Designing a minibinder for dynein axonemal light chain 1

Target, dynein axonemal light chain 1 from Hexamitidae: MSKATSCKDAIKAWAAKTGQKPEEAEVIKLFYQFPPIERMDASLSTLKGCVHLSLSSNNIDRIAGLNSLPNLKILSLGRNLIKRIEGLDGVKDTLEQLWISYNMIEKLAPLISLKRLRCLFIGNNLIASFGEVERLAELPDLQELVLIGNPLHQQHASTGNWRREVVRRLPGLKKLDGLPVTDDDRE

Starting binder, 65 residues: MLTKKEYKEKIKKYLEENDFNALVTIIGKYYVQFGDIEFDPDEPEILNDKELKKYFEKVKKQIKE

A model of the two together, with the target as the first chain:
């Protein structure tokens, strides 16, 4: 029976493979561990130089261990088992991009504290109402959003007004679902 | 457990179908099993459909039988 790969062991294996010192590296990618990582923990906070951390394609169900990452700007958690956005207070002053597609997230209110967030990739989650999308208007710097594959998108994809409905609620948005916002989207 | 040939056939099928979710999954399984390609599962998240097809064609070419 395989045990999950710990964050500590994943970091150690990454350092051995890349020849880099984890505490100094700016980009650290711990995706597709075998066995998959199941638990984020405090060993992630040893990555003091990290600007871009990826834990995508594991079996993580809880965001944790990010209490002391003073340089973190990009966090990738795509293709995990995450149901709630939480555990990001320690990076709220620096985090600019959250890549969290292919999870099970329904509620976006916890994102409001991420005042630096410019890019949110949250496709293929469980977002089902524009009421959740409207909460993102409180993010002063949000410019890029991906919502394709959520129930909300599926409900509106055939009507021809999907982009206008999102942009109406988020007028500062510059890019939606990988495509620039246009004048047609603002009508 | 699939052979490299079987992986390439599934990748070809999913490319023809533009099933990019299945592509990430099947290539990820290949990556775990063989580890002899460069594959970043985050790259598909930031690409549009046209870019995705080109990206996965490049990944497929790395698989040598």
């Amino acid at each position: 029976m395989s045990k999950a790969t710990s964050c500590k062991d994943a970091i150690k294996a990454w350092a051995a493979k890349t020849g880099q010192k984890p505490e100094e590296a700016e980009v650290i990618k711990l995706f597709y561990q075998f066995p998959p990582i199941e638990r984020m923990d405090a060993s992630l906070s040893t990555l003091k130089g990290c600007v871009h951390l990826s834990l995508s394609s594991n079996n993580i169900d809880r965001i944790a261990g990010l209490n002391s990452l003073p340089n973190l700007k990009i966090l990738s958690l795509g293709r995990n088992l995450i149901k709630r956005i939480e555990g990001l207070d320690g990076v709220k002053d620096t985090l600019e991009q959250l890549w969290i597609s292919y999870n099970m997230i329904e509620k976006l209110a916890p994102l409001i504290s991420l005042k630096r967030l410019r890019c949110l990739f949250i496709g293929n989650n469980l977002i089902a109402s524009f009421g959740e999308v409207e909460r993102l208007a409180e993010l002063p710097d949000l410019q890029e959003l991906v919502l394709i594959g959520n129930p909300l998108h599926q409900q509106h994809a055939s009507t021809g007004n999907w982009r206008r409905e999102v942009v109406r609620r988020l007028p500062g948005l510059k890019k939606l679902d990988g495509l620039p916002v246009t004048d047609d989207d603002r009508e | 457990m699939l052979t490299k040939k079987e992986y390439k056939e599934k990748i070809k099928k999913y490319l023809e179908e533009n099933d990019f979710n299945a592509l990430v999954t099947i290539i990820g399984k290949y990556y775990v099993q063989f580890g002899d390609i460069e594959f970043d599962p985050d790259e598909p998240e930031i690409l549009n459909d046209k870019e995705l097809k080109k990206y996965f064609e490049k990944v497929k070419k790395q698989i040598k039988e």

The target site combines aromatic residues (F31, Y32, F34, W99, Y102, F121), serines (S54, S56, S57, S76, S101) and positive charges (K17, K29, R79), along with V146 and the D177–L179 loop. The starting binder meets it with helix 2 and the loop that follows. All binding effects described here are predicted from computed structures, and none is measured. Each trial makes substitutions in the incumbent, the best binder so far.

Trial 1. Binder loop residue E45 lies against target W99, S101 and F121, with hydrogen bonds to S101 and the I100 backbone. What does the shorter acid of E45D do?

Prediction: The substitution is predicted to be neutral, and the starting design stays. D45 loses the hydrogen bonds but contacts target S101 and Y102 and forms a salt bridge with R79, while binder P41 reaches target S57. The gains may simply offset the losses.

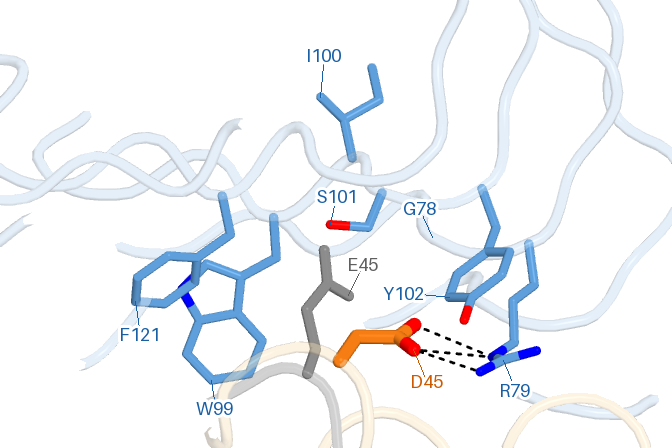
E45D, with the old side chain in gray, the new one in orange, and target residues including R79, W99 and S101 in blue. Dashes in these pictures mark polar contacts in a single prediction; some don't hold up in repeat predictions, and the text doesn't count them.

Trial 2. Binder Y31, in helix 2, grazes target K17 and F31, while binder F39, in the loop, rests on target Y32. How does Y31R/F39Y fare?

Prediction: Predicted affinity falls, and the pair is dropped. No reliable pose emerges to explain why. Arginine might be repelled by target K17, or the added hydroxyl might fit poorly, but the two effects cannot be separated.

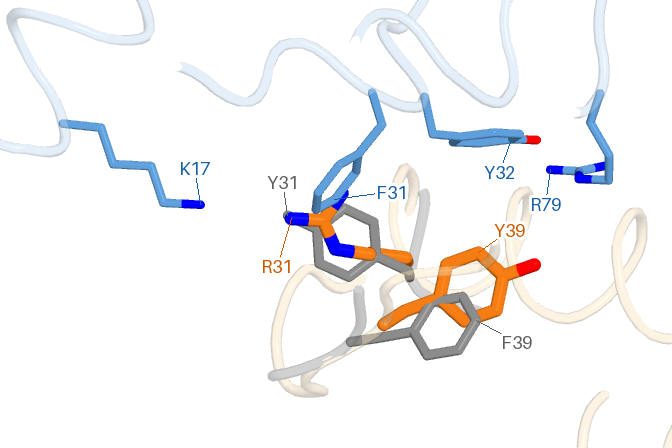
Y31R/F39Y with target K17, F31, Y32 and R79.

Trial 3. Binder loop residue I46 sits against target W99 and F121. What happens when I46G removes its side chain?

Prediction: The change is predicted to strengthen binding, and G46 enters the incumbent. Glycine only brushes target F121, E144, V146 and G178. However, binder N48 now hydrogen-bonds to the backbone of target G178 and lies against G178 and L179. Less bulk or more backbone freedom probably lets the loop settle there.

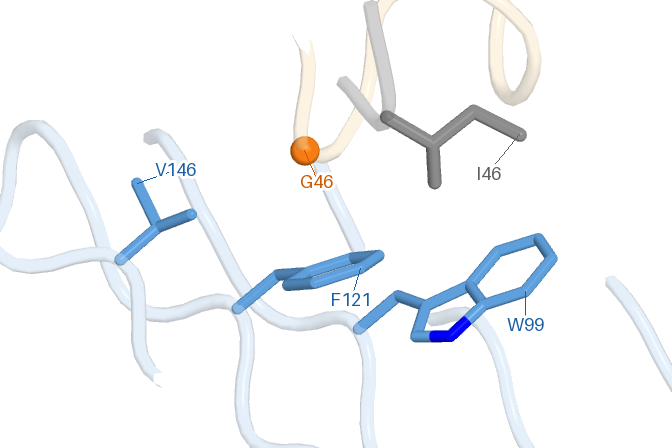
I46G beside target W99, F121 and V146.

Trial 4. Binder K50, in helix 3, has no lasting contact with the target. Does reversing its charge with K50E matter?

Prediction: Predicted affinity is essentially unchanged, so K50 stays. E50 also finds no steady partner, which likely explains the indifference. Elsewhere, binder V32 gains contact with target F34, to no evident benefit.

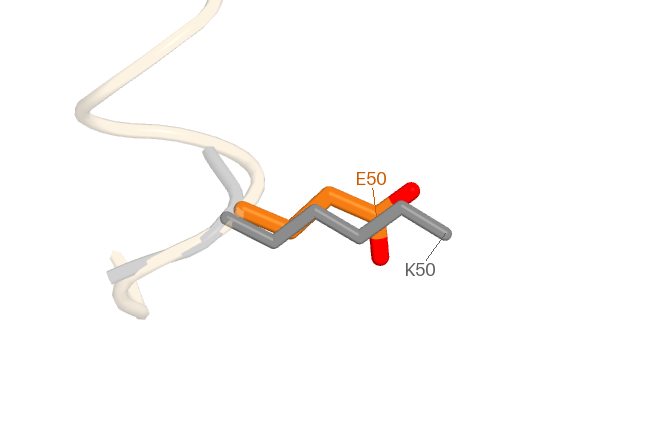
K50E, with no target residue near enough to draw.

Trial 5. Binder loop residue N48 contacts target G178 and L179 and hydrogen-bonds to the G178 backbone. What follows from the large aromatic ring of N48W?

Prediction: The substitution is predicted to be deleterious and is not kept. W48 lies against target V146 and I148 instead. These hydrophobic contacts apparently do not repay the loss of asparagine's hydrogen bond and its fit against the target loop.

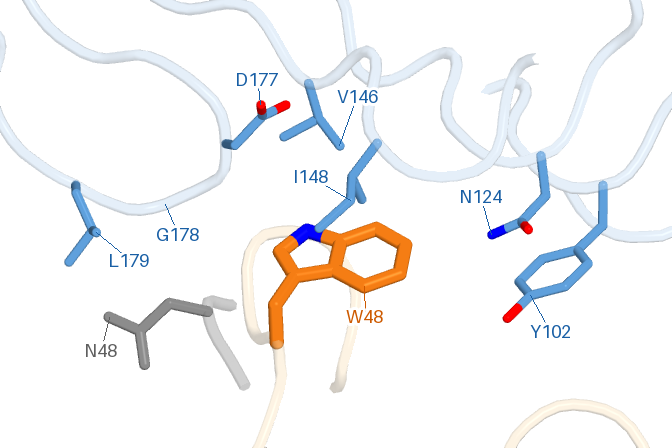
N48W with target V146, I148, G178 and L179.

Trial 6. In helix 2, binder N21 hydrogen-bonds to target R79 and touches Y102. Binder K64, near the C terminus, has no steady target contact. What is the effect of N21D/K64E?

Prediction: The pair is predicted to be neutral, leaving the incumbent in place. D21 forms a salt bridge with target R79 and still touches Y102, while E64 remains unengaged. The cost of stripping water from a charged group may cancel the salt bridge's advantage.

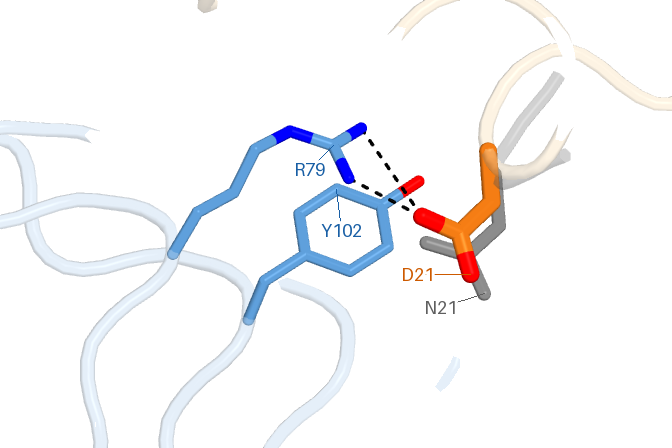
N21D next to target R79 and Y102.

Trial 7. In the incumbent, binder V32 in helix 2 only skims target Y32. How does binding respond to V32E?

Prediction: Predicted affinity holds about level, and the substitution is not adopted. E32 leans on target F34. Its methylene groups can plausibly meet the ring while the charge stays in water.

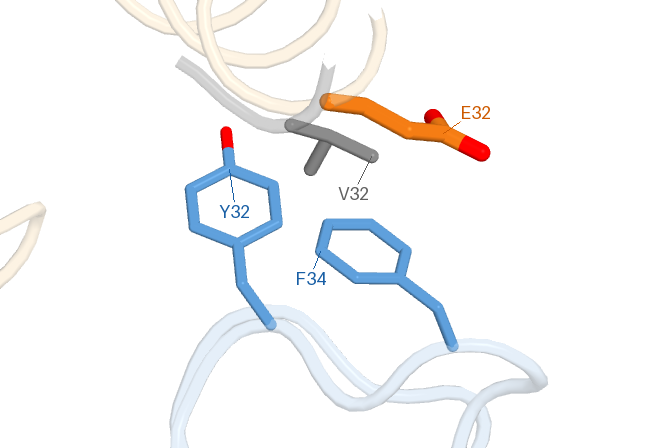
V32E near target Y32 and F34.

Trial 8. Binder loop residue P41 nestles against target F31 and Y32, and binder N48 engages target G178 and L179. What does P41Y/N48K do?

Prediction: Predicted affinity falls sharply, and the incumbent stands. There is no trustworthy pose to inspect. Losing proline's rigidity or asparagine's hydrogen bond could each be responsible, and this trial alone cannot distinguish them.

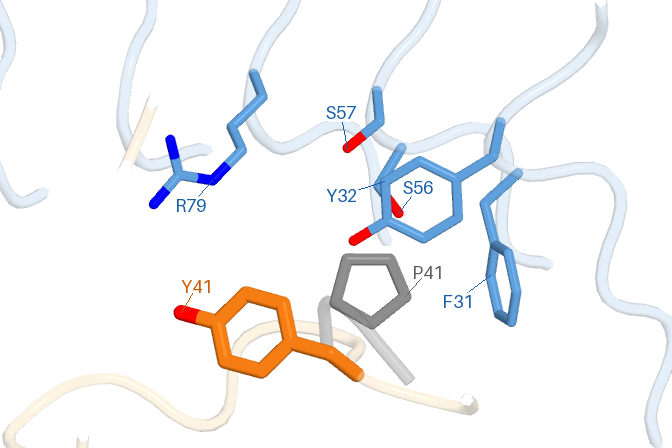
P41Y with target F31, Y32, S56, S57 and R79.

Trial 9. What does N48K do alone, replacing the binder's hydrogen-bond partner for target G178 while leaving binder P41 intact?

Prediction: It is predicted to weaken binding greatly and is discarded. Again no dependable pose appears. N48K thus suffices for a loss like that in trial 8, leaving the effect of P41Y unknown. Together with N48W, this suggests that the site prefers a compact, neutral amide to a longer or bulkier side chain.

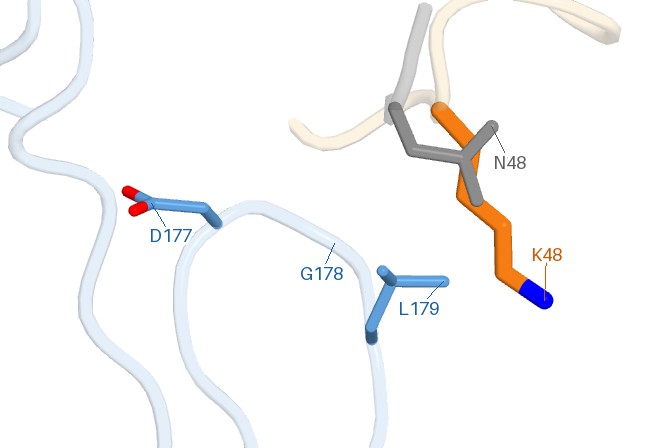
N48K beside target D177, G178 and L179.

Trial 10. Binder V24, in helix 2, touches target R79 and makes a backbone hydrogen bond to target Y32. What comes of the extra carbon in V24I?

Prediction: The change is predicted to be neutral, so valine remains. I24 contacts target R79 and Y102, and binder V32 picks up target F34, but the hydrogen bond to Y32 disappears. This looks like an even exchange.

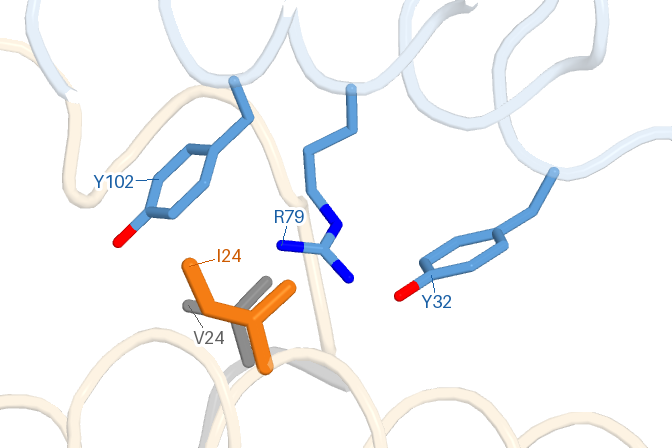
V24I among target Y32, R79 and Y102.

Trial 11. Binder N21 meets target R79 and Y102, while binder E45 rests on target W99 and F121 and hydrogen-bonds to S101. How does N21D/E45R compare with the incumbent?

Prediction: The pair is predicted to weaken binding and is set aside. D21 again forms its salt bridge, and R45 keeps the aromatic contacts but loses the hydrogen bond. Since N21D was tolerated in trial 6, E45R is the likelier cause, perhaps also because it brings positive charge near target R79.

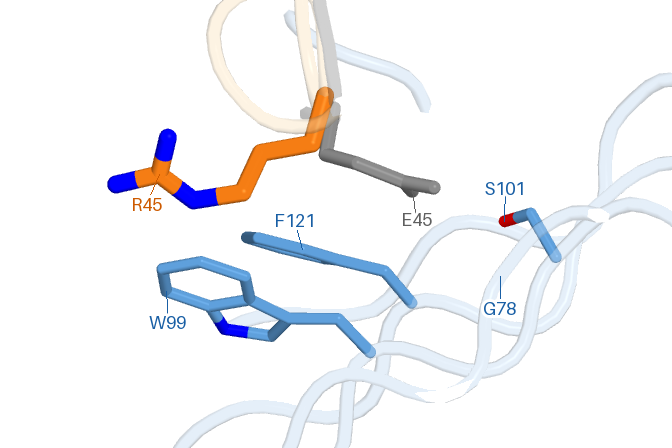
E45R with target G78, W99, S101 and F121.

Trial 12. Binder E45 contacts target W99, S101 and F121, and binder D49, in helix 3, just reaches target I148. What is the result of E45F/D49E?

Prediction: Predicted affinity rises, and both substitutions join the incumbent. F45 fits among target G78, R79, W99, S101, Y102 and F121, and the backbone of binder P41 gains a hydrogen bond to target R79. E49 has no steady contact. A phenyl ring plausibly suits this aromatic hollow better than charged glutamate, aspartate or arginine, though its contribution is not isolated from D49E.

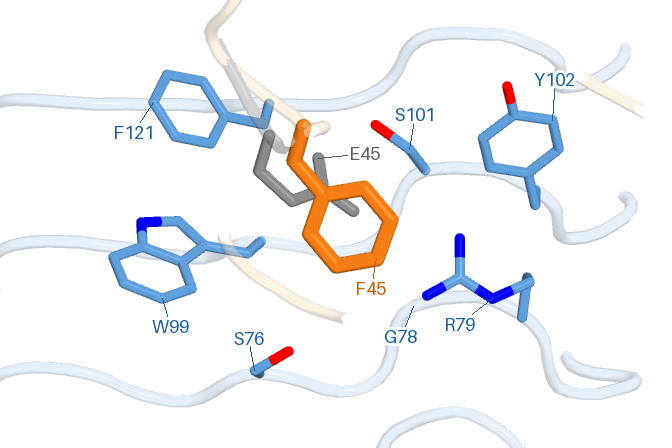
E45F with target residues including R79, W99, Y102 and F121.

Trial 13. Binder loop residues I37 and E38 make no persistent target contact. What does the conservative pair I37L/E38D do?

Prediction: It is predicted to be strongly deleterious and is rejected. L37 still has no partner and D38 merely grazes target F31, yet the pose shifts. Target R79 loses both its hydrogen bond to binder P41 and its contact with binder F45. One or both original residues may shape the loop that presents these contacts.

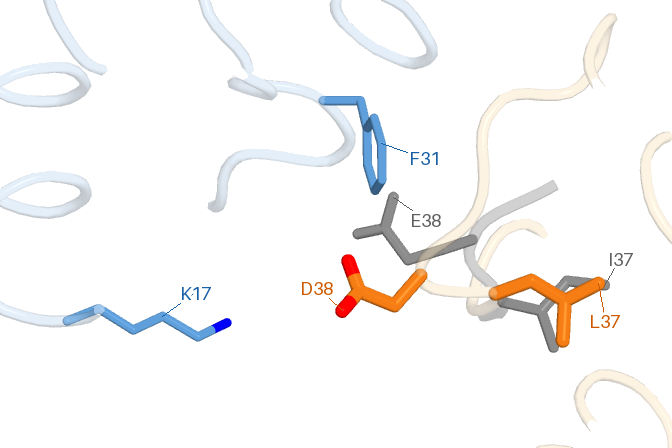
I37L/E38D near target K17 and F31, with the old binder superimposed on the new pose.

Trial 14. In the binder loop, D40 forms a salt bridge with target K29 and lies against F31, while L47 lightly touches target G178. What happens with D40M/L47Q?

Prediction: Predicted affinity falls steeply, and neither substitution is retained. The binder cannot be placed with confidence. Methionine cannot make the salt bridge, which is one likely cost, but a polar residue at position 47 could also unsettle the loop.

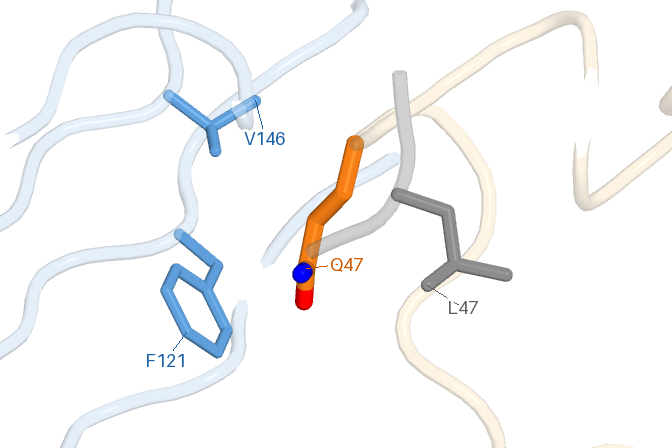
L47Q with target F121 and V146.

Trial 15. In helix 2, binder G28 scarcely reaches target Y32, and binder V32 now rests on target Y32 and F34. How does G28V/V32E fare?

Prediction: The pair is predicted to be beneficial and is carried forward. V28 contacts both target rings, and E32 contacts F34. Binder Y31 also gains target F34, and the backbone of binder F39 hydrogen-bonds to target Y32, although the bond from binder P41 to target R79 is lost. V32E alone was neutral on an earlier incumbent, so valine filling the space beside the rings is the more probable explanation.

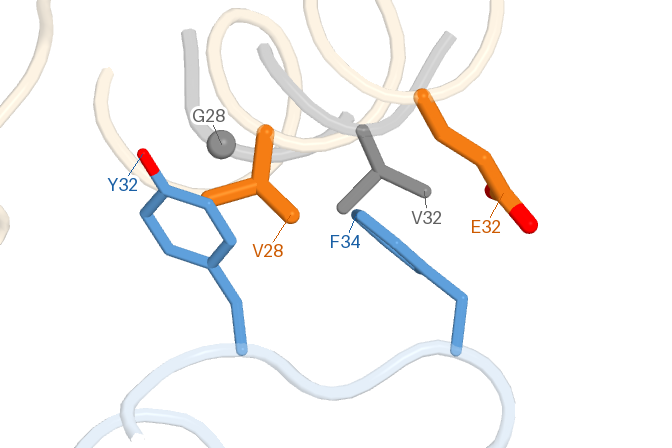
G28V/V32E beside target Y32 and F34.

Trial 16. Binder F20, in helix 2, makes only glancing contact with target R79 and Y102. What does adding a hydroxyl through F20Y do?

Prediction: The substitution is predicted to strengthen binding, and Y20 enters the incumbent. It only brushes target Y102, so the contacts do not explain the gain.

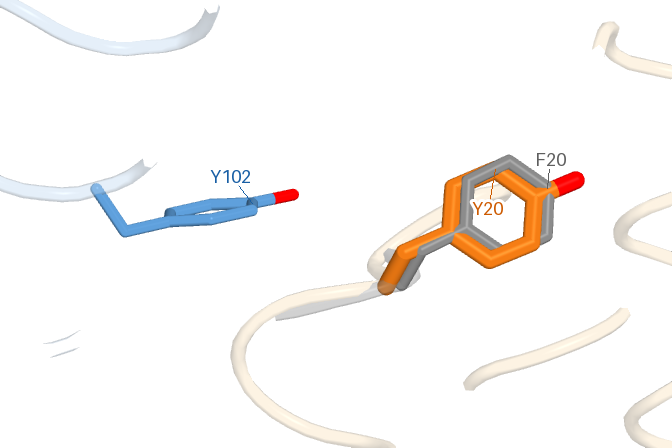
F20Y next to target Y102.

Trial 17. Binder G46 skims target F121, V146 and G178, while binder N48 holds its hydrogen bond to target G178 and touches L179. What is the effect of G46K/N48L?

Prediction: The pair is predicted to weaken binding severely, and the incumbent is kept. No credible pose results. Lysine restores bulk at position 46, and leucine, though close to asparagine in size, has no side-chain hydrogen-bonding group. Either or both could account for the loss.

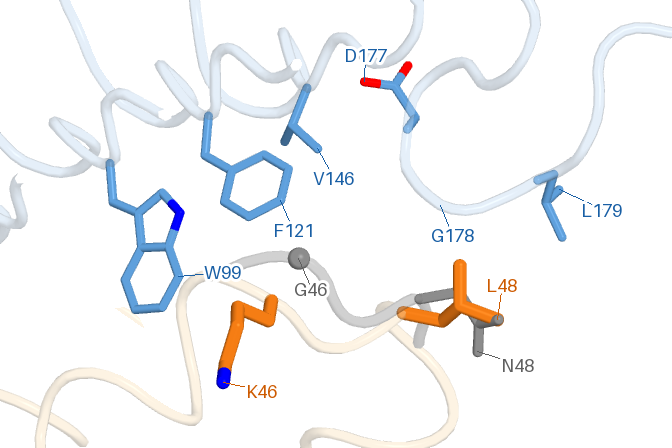
G46K/N48L with target F121, V146, G178 and L179.

The best design carries F20Y/G28V/V32E/E45F/I46G/D49E. Its predicted binding is far stronger than that of the start, and its interface is modelled with confidence.

Final binder: MLTKKEYKEKIKKYLEENDYNALVTIIVKYYEQFGDIEFDPDEPFGLNEKELKKYFEKVKKQIKE

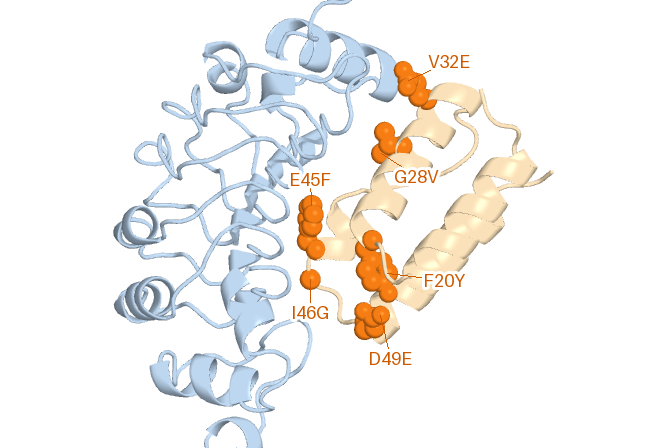
The final complex, with the target in pale blue, the binder in pale orange and the substituted side chains as orange spheres.

Against this target, the predictions favor a binder loop that combines polar anchors with ring contacts. Binder D40 supplies an acid for target K29, and binder D42, never varied, hydrogen-bonds to target S54, S56 and S76. Binder F39 and P41 cover target Y32, with P41 also meeting F31. Position 45 appears to suit an aromatic ring beside target W99 and F121. Glycine is preferred at 46, apparently so that asparagine at 48 can reach the backbone of target G178.

Along helix 2, the favored design places polar N21 and compact, hydrophobic V24 against target R79, with aspartate and isoleucine tolerated at those respective positions. Binder V28 and Y31 cover target Y32 and F34, and Y31 also hydrogen-bonds to target K17. Binder position 32 accepts valine or glutamate, and tyrosine is preferred at 20 for unclear reasons.

The predictions argue most directly against replacing binder N48. Paired substitutions also counsel against arginine at 45, bulk at 46, and changes to binder Y31 and F39 or to D40 and L47. Binder I37 and E38 are best left alone too, even though they make no steady contact with the target.